# A minibinder on the strand edge of a LytTR domain

The starting design, a 93-residue minibinder, sat with its first strand paired to a strand of the target, a LytTR family transcriptional regulator DNA-binding domain-containing protein from Brevibacillus. The structures and binding effects described here all came from computation, and none was measured in a laboratory.

Target: MYKHLCVRVGEGGTRYKVIDLNDVYMIKKVNATDKRILHFHTTDGEYATITDADIMLDAIRASYDNDDFVLSEKGILVNSRYIEGFDSKDRIIYFGNGERTTASLSKKKNIENKLDELRRGT

Starting design: SSSDGELSPIVLITPIRKKDGKVKRLRINIIFIGPPETQEQIDEVLEVFEPVFKRILKKEGVSEEDSERITKEALRELKRRLLEKLREYLRNQ

The predicted pose of the binder on its target:
Amino acid sequence: MYKHLCVRVGEGGTRYKVIDLNDVYMIKKVNATDKRILHFHTTDGEYATITDADIMLDAIRASYDNDDFVLSEKGILVNSRYIEGFDSKDRIIYFGNGERTTASLSKKKNIENKLDELRRGT
Amino acid sequence: SSSDGELSPIVLITPIRKKDGKVKRLRINIIFIGPPETQEQIDEVLEVFEPVFKRILKKEGVSEEDSERITKEALRELKRRLLEKLREYLRNQ
Repeated sequence: MYKHLCVRVGEGGTRYKVIDLNDVYMIKKVNATDKRILHFHTTDGEYATITDADIMLDAIRASYDNDDFVLSEKGILVNSRYIEGFDSKDRIIYFGNGERTTASLSKKKNIENKLDELRRGT
Repeated sequence: SSSDGELSPIVLITPIRKKDGKVKRLRINIIFIGPPETQEQIDEVLEVFEPVFKRILKKEGVSEEDSERITKEALRELKRRLLEKLREYLRNQ
């Protein structure tokens, strides 16, 4: 199954962009001046939406059959398939493309549990 | 009303294969985030999905001739689903 999000992206964006959700390794909710937006970190670039972040996150989560996306911090979802390493002491997630993000203390176990699940395979 | 946000569909695309393994069609399911409000929005979405369908069919090993036909059928179905939602939106204005 292929999953594509069609959304208007970027400041002053005038046309729709299609994001292949399989290429997304991290989604960040960002508070802009008077709105909440999503930043999609993908293998082919970064995109910022202008659509309501909470509604869009709920729709994205509903489109997955499994829990590939795990919460690393409030407002940050990481795609566990793209996690290449986790520094549990400093709570740093490495994506293998040189990018990294953090896990909060309260979300550390989410990352550890998901990596343990993936180590067991399916 | 206006709290639903701008049209931002998630389009789920499943290749449907015949017994011989050849792709018969693309099954489309849509998760709507906001409704289409104009015909122009629908036309824009169809425009950006045409190359997406063709790229998927290429990945699935479909010939160029069959790819053109199957893409047109998928766009027709996507258009039908978007028009249905547009009519619902206009009824509620």

Binder Pro9, Val11 and Ile13 made backbone hydrogen bonds with target Cys6, His4 and Tyr2. On one side, the binder's first helix covered target Tyr2, His4, Cys6, Tyr16 and Val18. On the other, binder Ile10, Ile31 and Ile33 met the target helix spanning Met56 to Ser63. Each mutant was built on, and compared with, the best design up to that point, called the working design.

## The paired strand and its flanks

When P9F was introduced, the predicted verdict for binding was improvement. Phe9 kept proline's backbone hydrogen bond and contact with target Cys6, while binder Val11 gained a contact with target His4 and a few others were lost. The contacts did not explain the gain, though phenylalanine generally suits a strand better than proline, which lacks a backbone NH. This mutant became the working design.

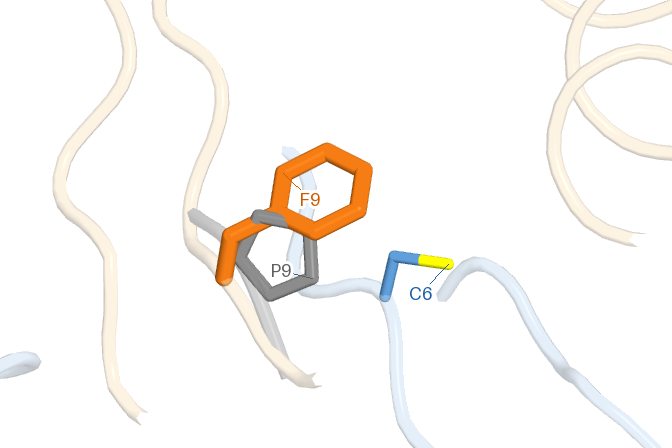
P9F beside target Cys6, with the old side chain in gray, the new one in orange and target residues in blue. Only one of the repeated predictions is pictured each time, with dashes for its possible hydrogen bonds; some don't hold up in repeat predictions, and the text doesn't count them.

Modeling suggested that, upon F49W, the binder retained its affinity for the target. The larger ring in the binder's helix kept target Cys6 and Val18 and also reached His4, but binder Val11 lost its own His4 contact. That looked like an even trade, and Phe49 stayed.

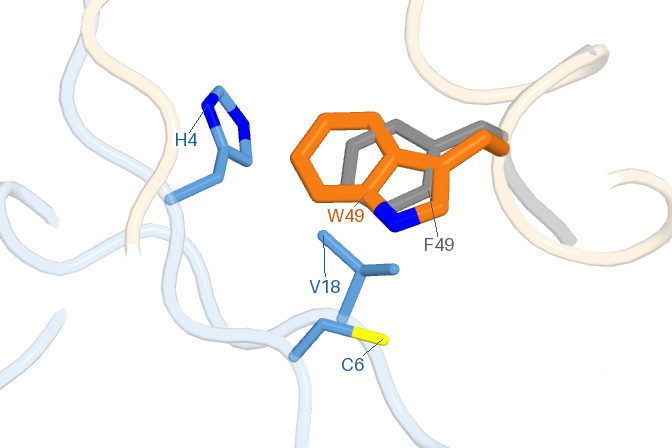
F49W with target His4, Cys6 and Val18.

With I31F, what we saw in the prediction was steady binding. Ile31, on the binder's second strand, had rested against target Ala62 and Ser63, whereas phenylalanine found no lasting partner. Those contacts apparently mattered little, and the swap was not kept.

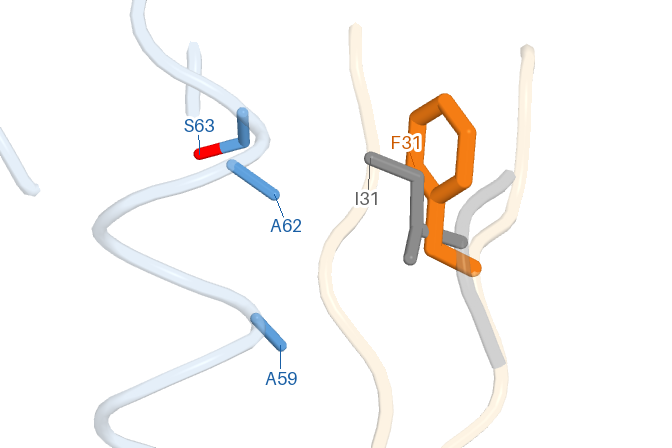
I31F near target Ala59, Ala62 and Ser63.

D4Y/F49W yielded a binder predicted to grip the target about as firmly as the working design. In the binder's N-terminal loop, Tyr4 lay against target Asp52, giving up Asp4's backbone hydrogen bond to target Arg8. Trp49 again reached target His4. Neither swap was carried forward.

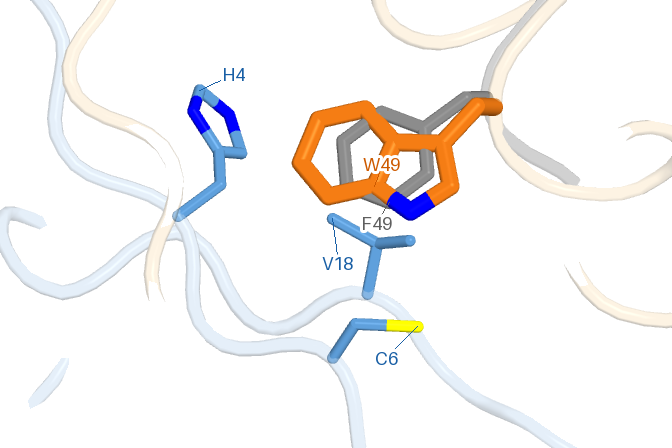
F49W from the double mutant, with target His4, Cys6 and Val18.

For T38S, the computed verdict was essentially no change. Neither threonine nor serine held a contact with the target from this binder loop, so removing a methyl group had little to disturb. Thr38 stayed.

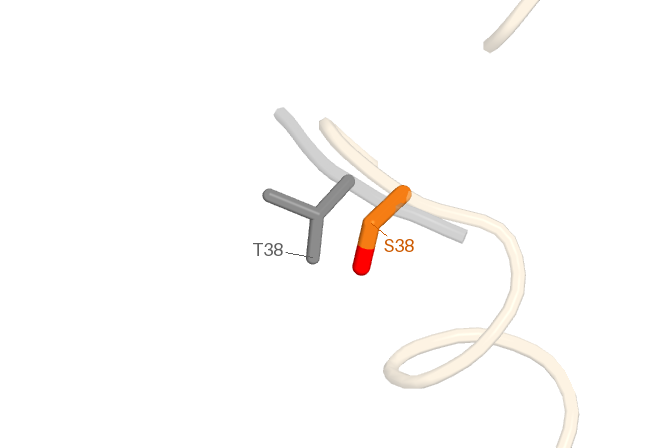
T38S, with no target residue close enough to be drawn.

Modeling indicated that affinity also held upon I31H. Histidine kept the contact with target Ser63 and lost Ala62. With aliphatic, aromatic and polar residues all faring alike, binder position 31 seemed peripheral, and the working design was left alone.

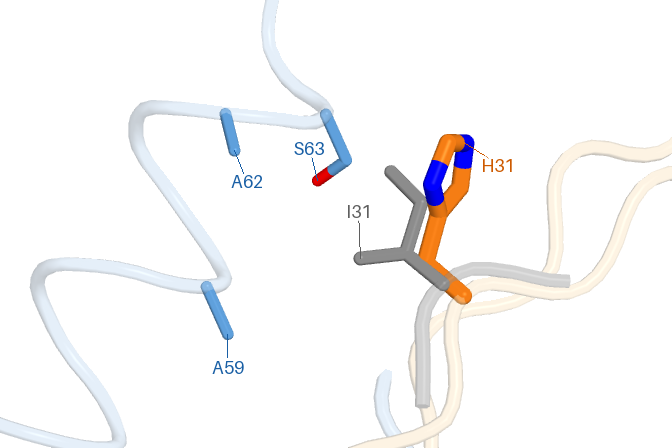
I31H near target Ala59, Ala62 and Ser63.

## Around target Tyr2 and His4

With T14V/I56W, the prediction showed much looser binding. The binder adopted a different pose, in which Val14 lost threonine's faint contact with target Met1, and Trp56 touched only target His4 where isoleucine had also covered Tyr2. The bulky indole may not have fitted there, but neither swap was tested alone. Both were dropped.

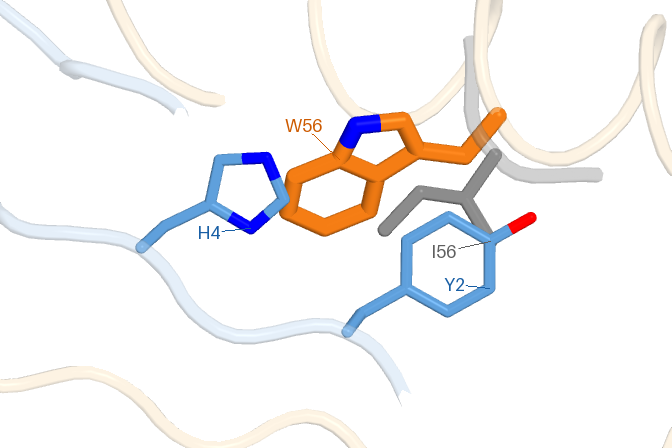
I56W with target Tyr2 and His4.

I13V/Q41S gave a binder expected to hold on about as firmly as the working design. Val13 preserved the backbone hydrogen bond to target Tyr2, as one might expect of another beta-branched residue. Binder Gln41 had only grazed target Arg8 and Tyr16, and serine still grazed Tyr16. The pair was not kept.

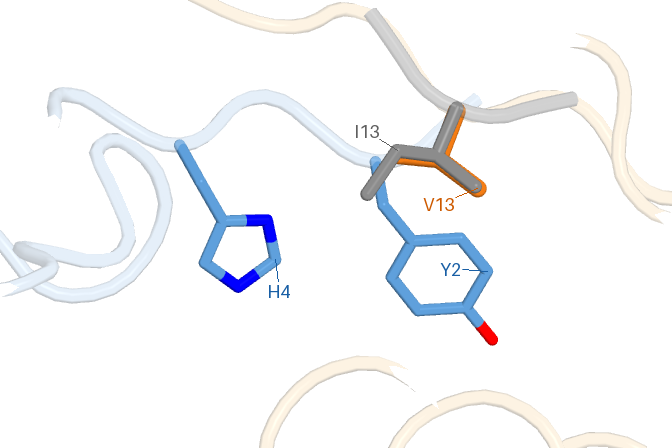
I13V with target Tyr2 and His4.

## The N-terminal loop and first strand

When D4E/L7E was introduced, the predicted verdict was impairment. Glu4 lost the backbone hydrogen bond to target Arg8 and merely brushed Lys35 and Ile50. Glu7 formed a salt bridge with Arg8 but abandoned leucine's contact with target Tyr16. An exposed ion pair may have been poor payment for hydrophobic contact, although Glu4 could also have been responsible. Both were discarded.

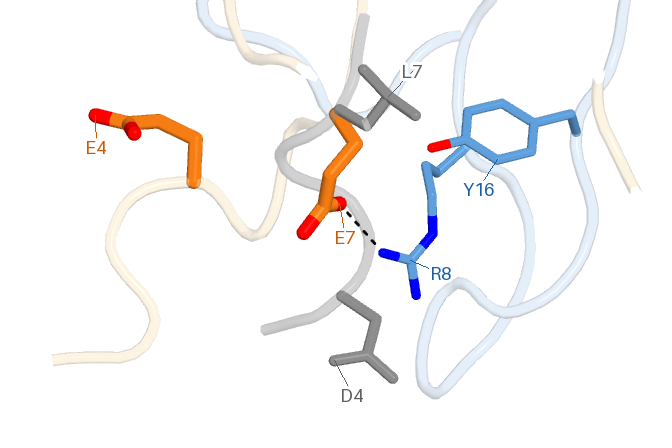
D4E/L7E with target Arg8 and Tyr16.

Modeling suggested that, upon S8P/Q39E, the binder lost affinity. Pro8 touched target Met56 in place of serine's partner, Val7, while binder position 39 stayed clear of the target. Proline, with no backbone NH or hydroxyl to offer at the start of the paired strand, was the likelier cause, though it was not isolated. Neither swap was kept.

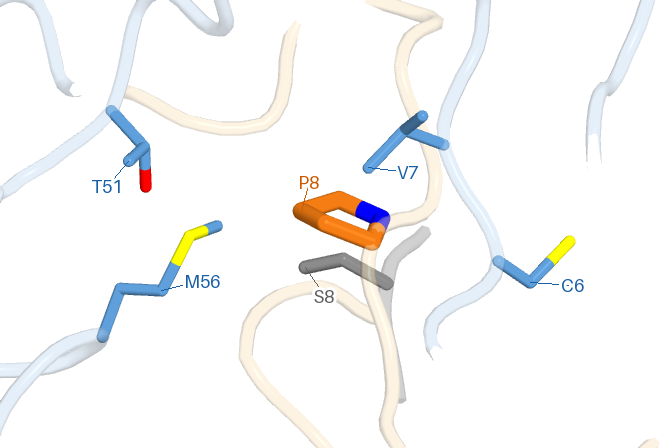
S8P with target Cys6, Val7, Thr51 and Met56.

With D4E/F9K, we saw looser binding in the prediction. Glu4 again lost the hydrogen bond to target Arg8, while Lys9 kept both of phenylalanine's interactions with target Cys6. A charge may have suited that largely nonpolar spot poorly, but D4E was present in both this mutant and the weaker D4E/L7E, so blame could not be assigned. Asp4 and Phe9 stayed.

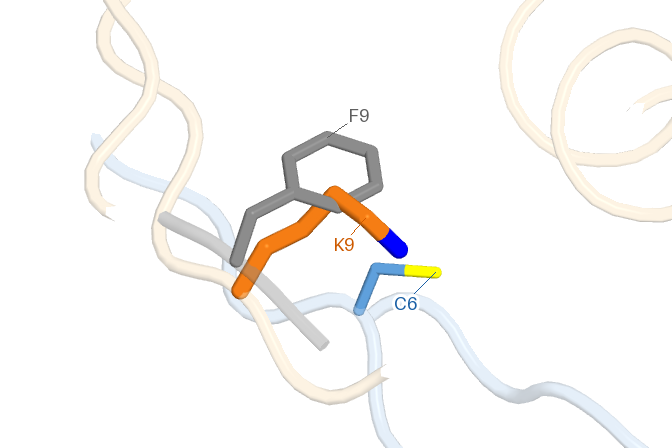
F9K beside target Cys6.

## The helix face and the ends of the strands

V45F/V52D yielded a binder predicted to grip less firmly than the working design. Phe45 added target Val7 to valine's contacts with Cys6 and Tyr16. Asp52 of the binder hydrogen-bonded to target His4 and still lay against Val18. Crowding by the ring or the cost of burying a carboxylate could have outweighed the new contacts. Both valines stayed.

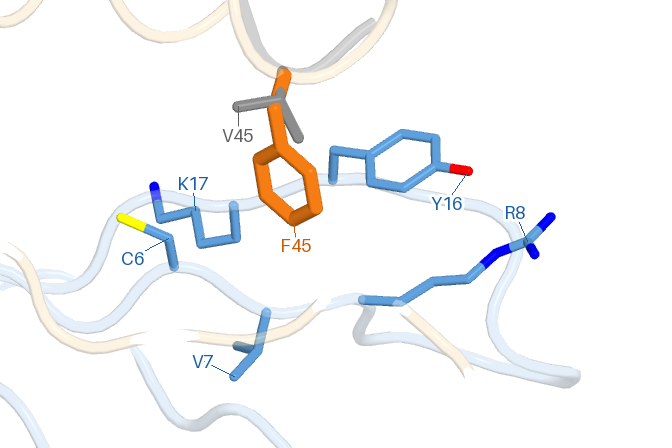
V45F with target Cys6, Val7, Arg8, Tyr16 and Lys17.

For P15N, the computed verdict was impairment. Binder Pro15 had rested on target Tyr2, whereas asparagine met Met1. The pose shifted and the strand pairing slipped by one residue, with binder Ile10 and Leu12 now bonding to target Cys6 and His4. Proline's rigid ring against the tyrosine may have helped fix the register, and it was retained.

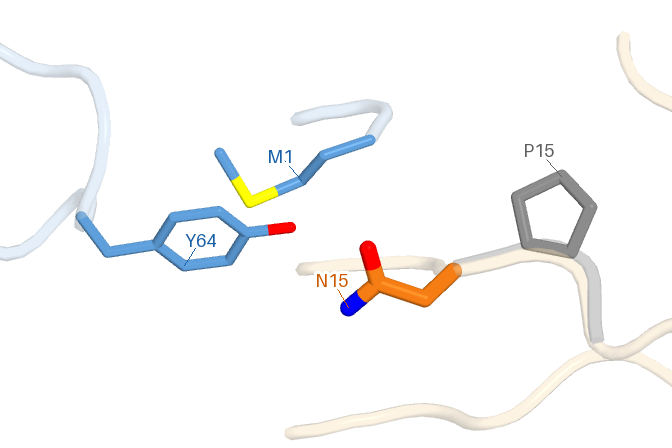
P15N with target Met1 and Tyr64, the old binder laid onto the new pose.

Modeling suggested that, upon E6V/G34N, the binder gained affinity. Neither position had held a lasting contact before. Now Val6 lay against target Ile50, a good hydrophobic match, and Asn34 on the second strand hydrogen-bonded to the backbone of target Asp52. Binder Asp4 also gained a salt bridge with target Arg36, and binder Ser8 a hydrogen bond to Thr51, while some contacts with target Leu5 and Ser63 were lost. The credit could not be divided between the swaps, and both entered the working design.

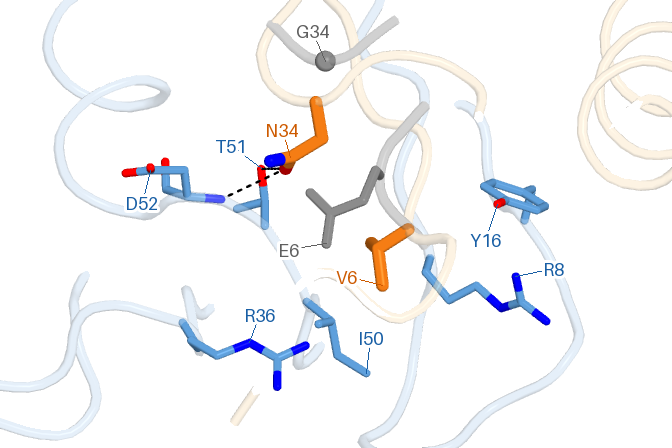
E6V/G34N with target Arg8, Tyr16, Arg36, Ile50, Thr51 and Asp52.

## The N-terminus and the surface around target Tyr16

With S1N/S3F, the prediction showed far looser binding. Asn1 lost serine's slight touch on target Arg36, and Phe3, at a previously unengaged position, only skimmed target Ala48. The pose shifted, breaking the salt bridge from binder Asp4 to Arg36 and the contact of binder Leu7 with target Tyr16. The swaps' own sparse contacts did not explain so large an effect. Both were dropped.

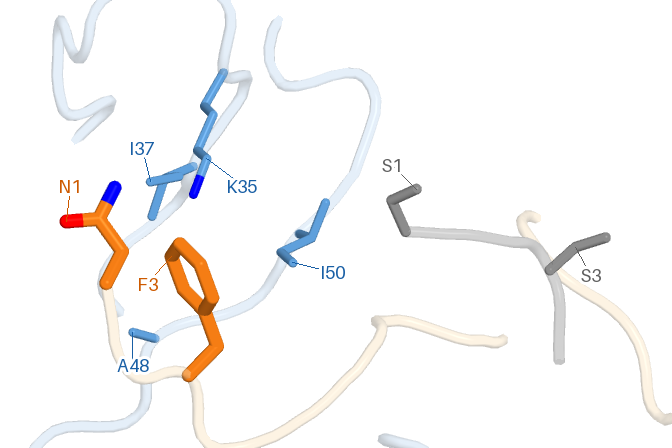
S1N/S3F with target Lys35, Ile37, Ala48 and Ile50, the old binder laid onto the new pose.

E44K gave a binder expected to grip about as firmly as the working design. Like glutamate, lysine lay against target Tyr16 from the binder's helix, and it added a hydrogen bond to target Thr14. Tolerance of a charge reversal suggested that the sign of the charge mattered little. Glu44 stayed.

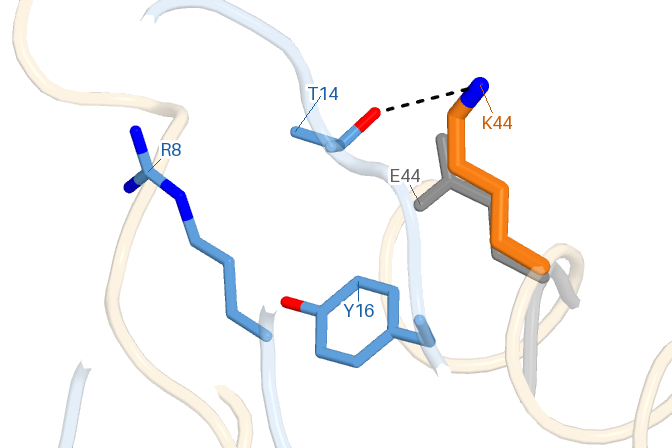
E44K with target Arg8, Thr14 and Tyr16.

When L12K/E44S was introduced, the predicted verdict was severe impairment. Lys12 kept leucine's contacts with target Met1 and Lys3, though it put like charges close together. Ser44 traded the side-chain contact with target Tyr16 for a hydrogen bond to its backbone. The pose shifted, again costing the interactions of binder Asp4 and Leu7. Either swap could have contributed, and neither was kept.

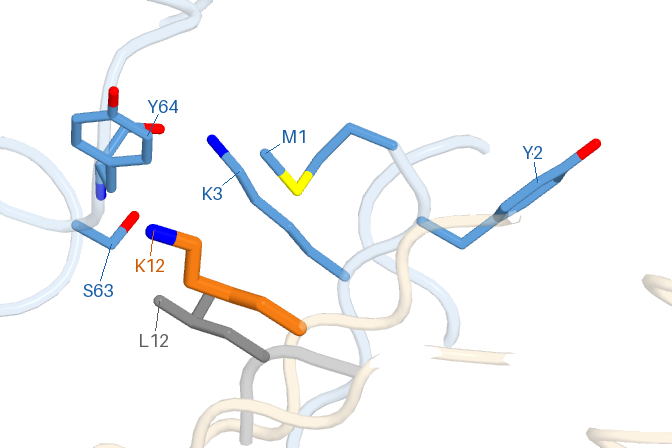
L12K with target Met1, Tyr2, Lys3, Ser63 and Tyr64.

Modeling suggested that, upon E44N, the binder lost a great deal of affinity. Asparagine still touched target Tyr16 and bonded to the backbone of Thr14, but the pose shifted, with binder Ser8 now pairing with target Cys6. Glutamate and lysine are long and favor helices, unlike asparagine and serine, so length or helix stability may have been what position 44 needed. The swap was dropped.

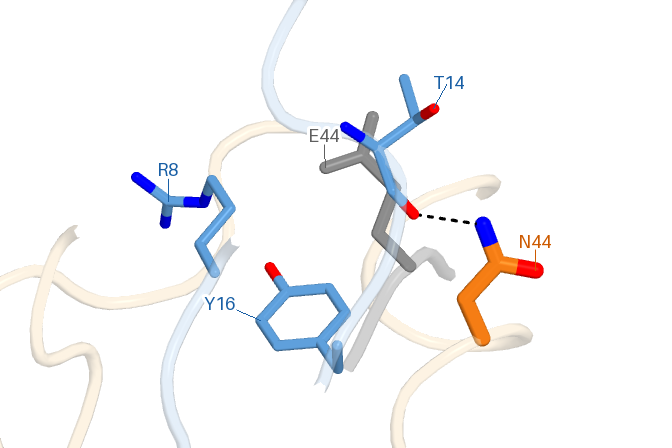
E44N with target Arg8, Thr14 and Tyr16.

## What this target wants

The best design overall carried E6V/P9F/G34N, was predicted to bind better than the start, and had a confidently modeled interface.

Final design: SSSDGVLSFIVLITPIRKKDGKVKRLRINIIFINPPETQEQIDEVLEVFEPVFKRILKKEGVSEEDSERITKEALRELKRRLLEKLREYLRNQ

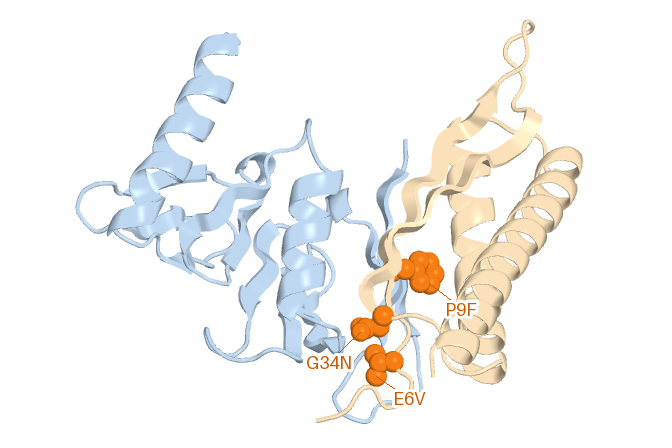
The whole final complex, with the target in pale blue, the binder in pale orange and side chains that differ from the start as orange spheres.

The predictions favored a strand held in register, with binder positions 9, 11 and 13 bonded to target Cys6, His4 and Tyr2, phenylalanine at 9 and proline at 15. Hydrophobic side chains carried both flanks: binder Ile10 and Ile33 against target Met56 and Ala59, and binder Val45, Val48, Phe49, Val52 and Ile56 across the target's sheet. They also favored binder Val6 and Asn34 as a pair, engaging target Ile50 and the Asp52 backbone, and a long side chain of either charge at 44. Positions 31 and 38 were tolerant, and tryptophan was acceptable at 49.

The clearest swaps to avoid were asparagine at 15 or 44. Judging only from double mutants, the predictions also argued for caution with new charges at 7, 9, 12 or 52, glutamate at 4, proline at 8, and bulky rings at 3, 45 or 56. Every mutant that moved the binder out of its pose was predicted to bind more weakly, even when it gained new contacts.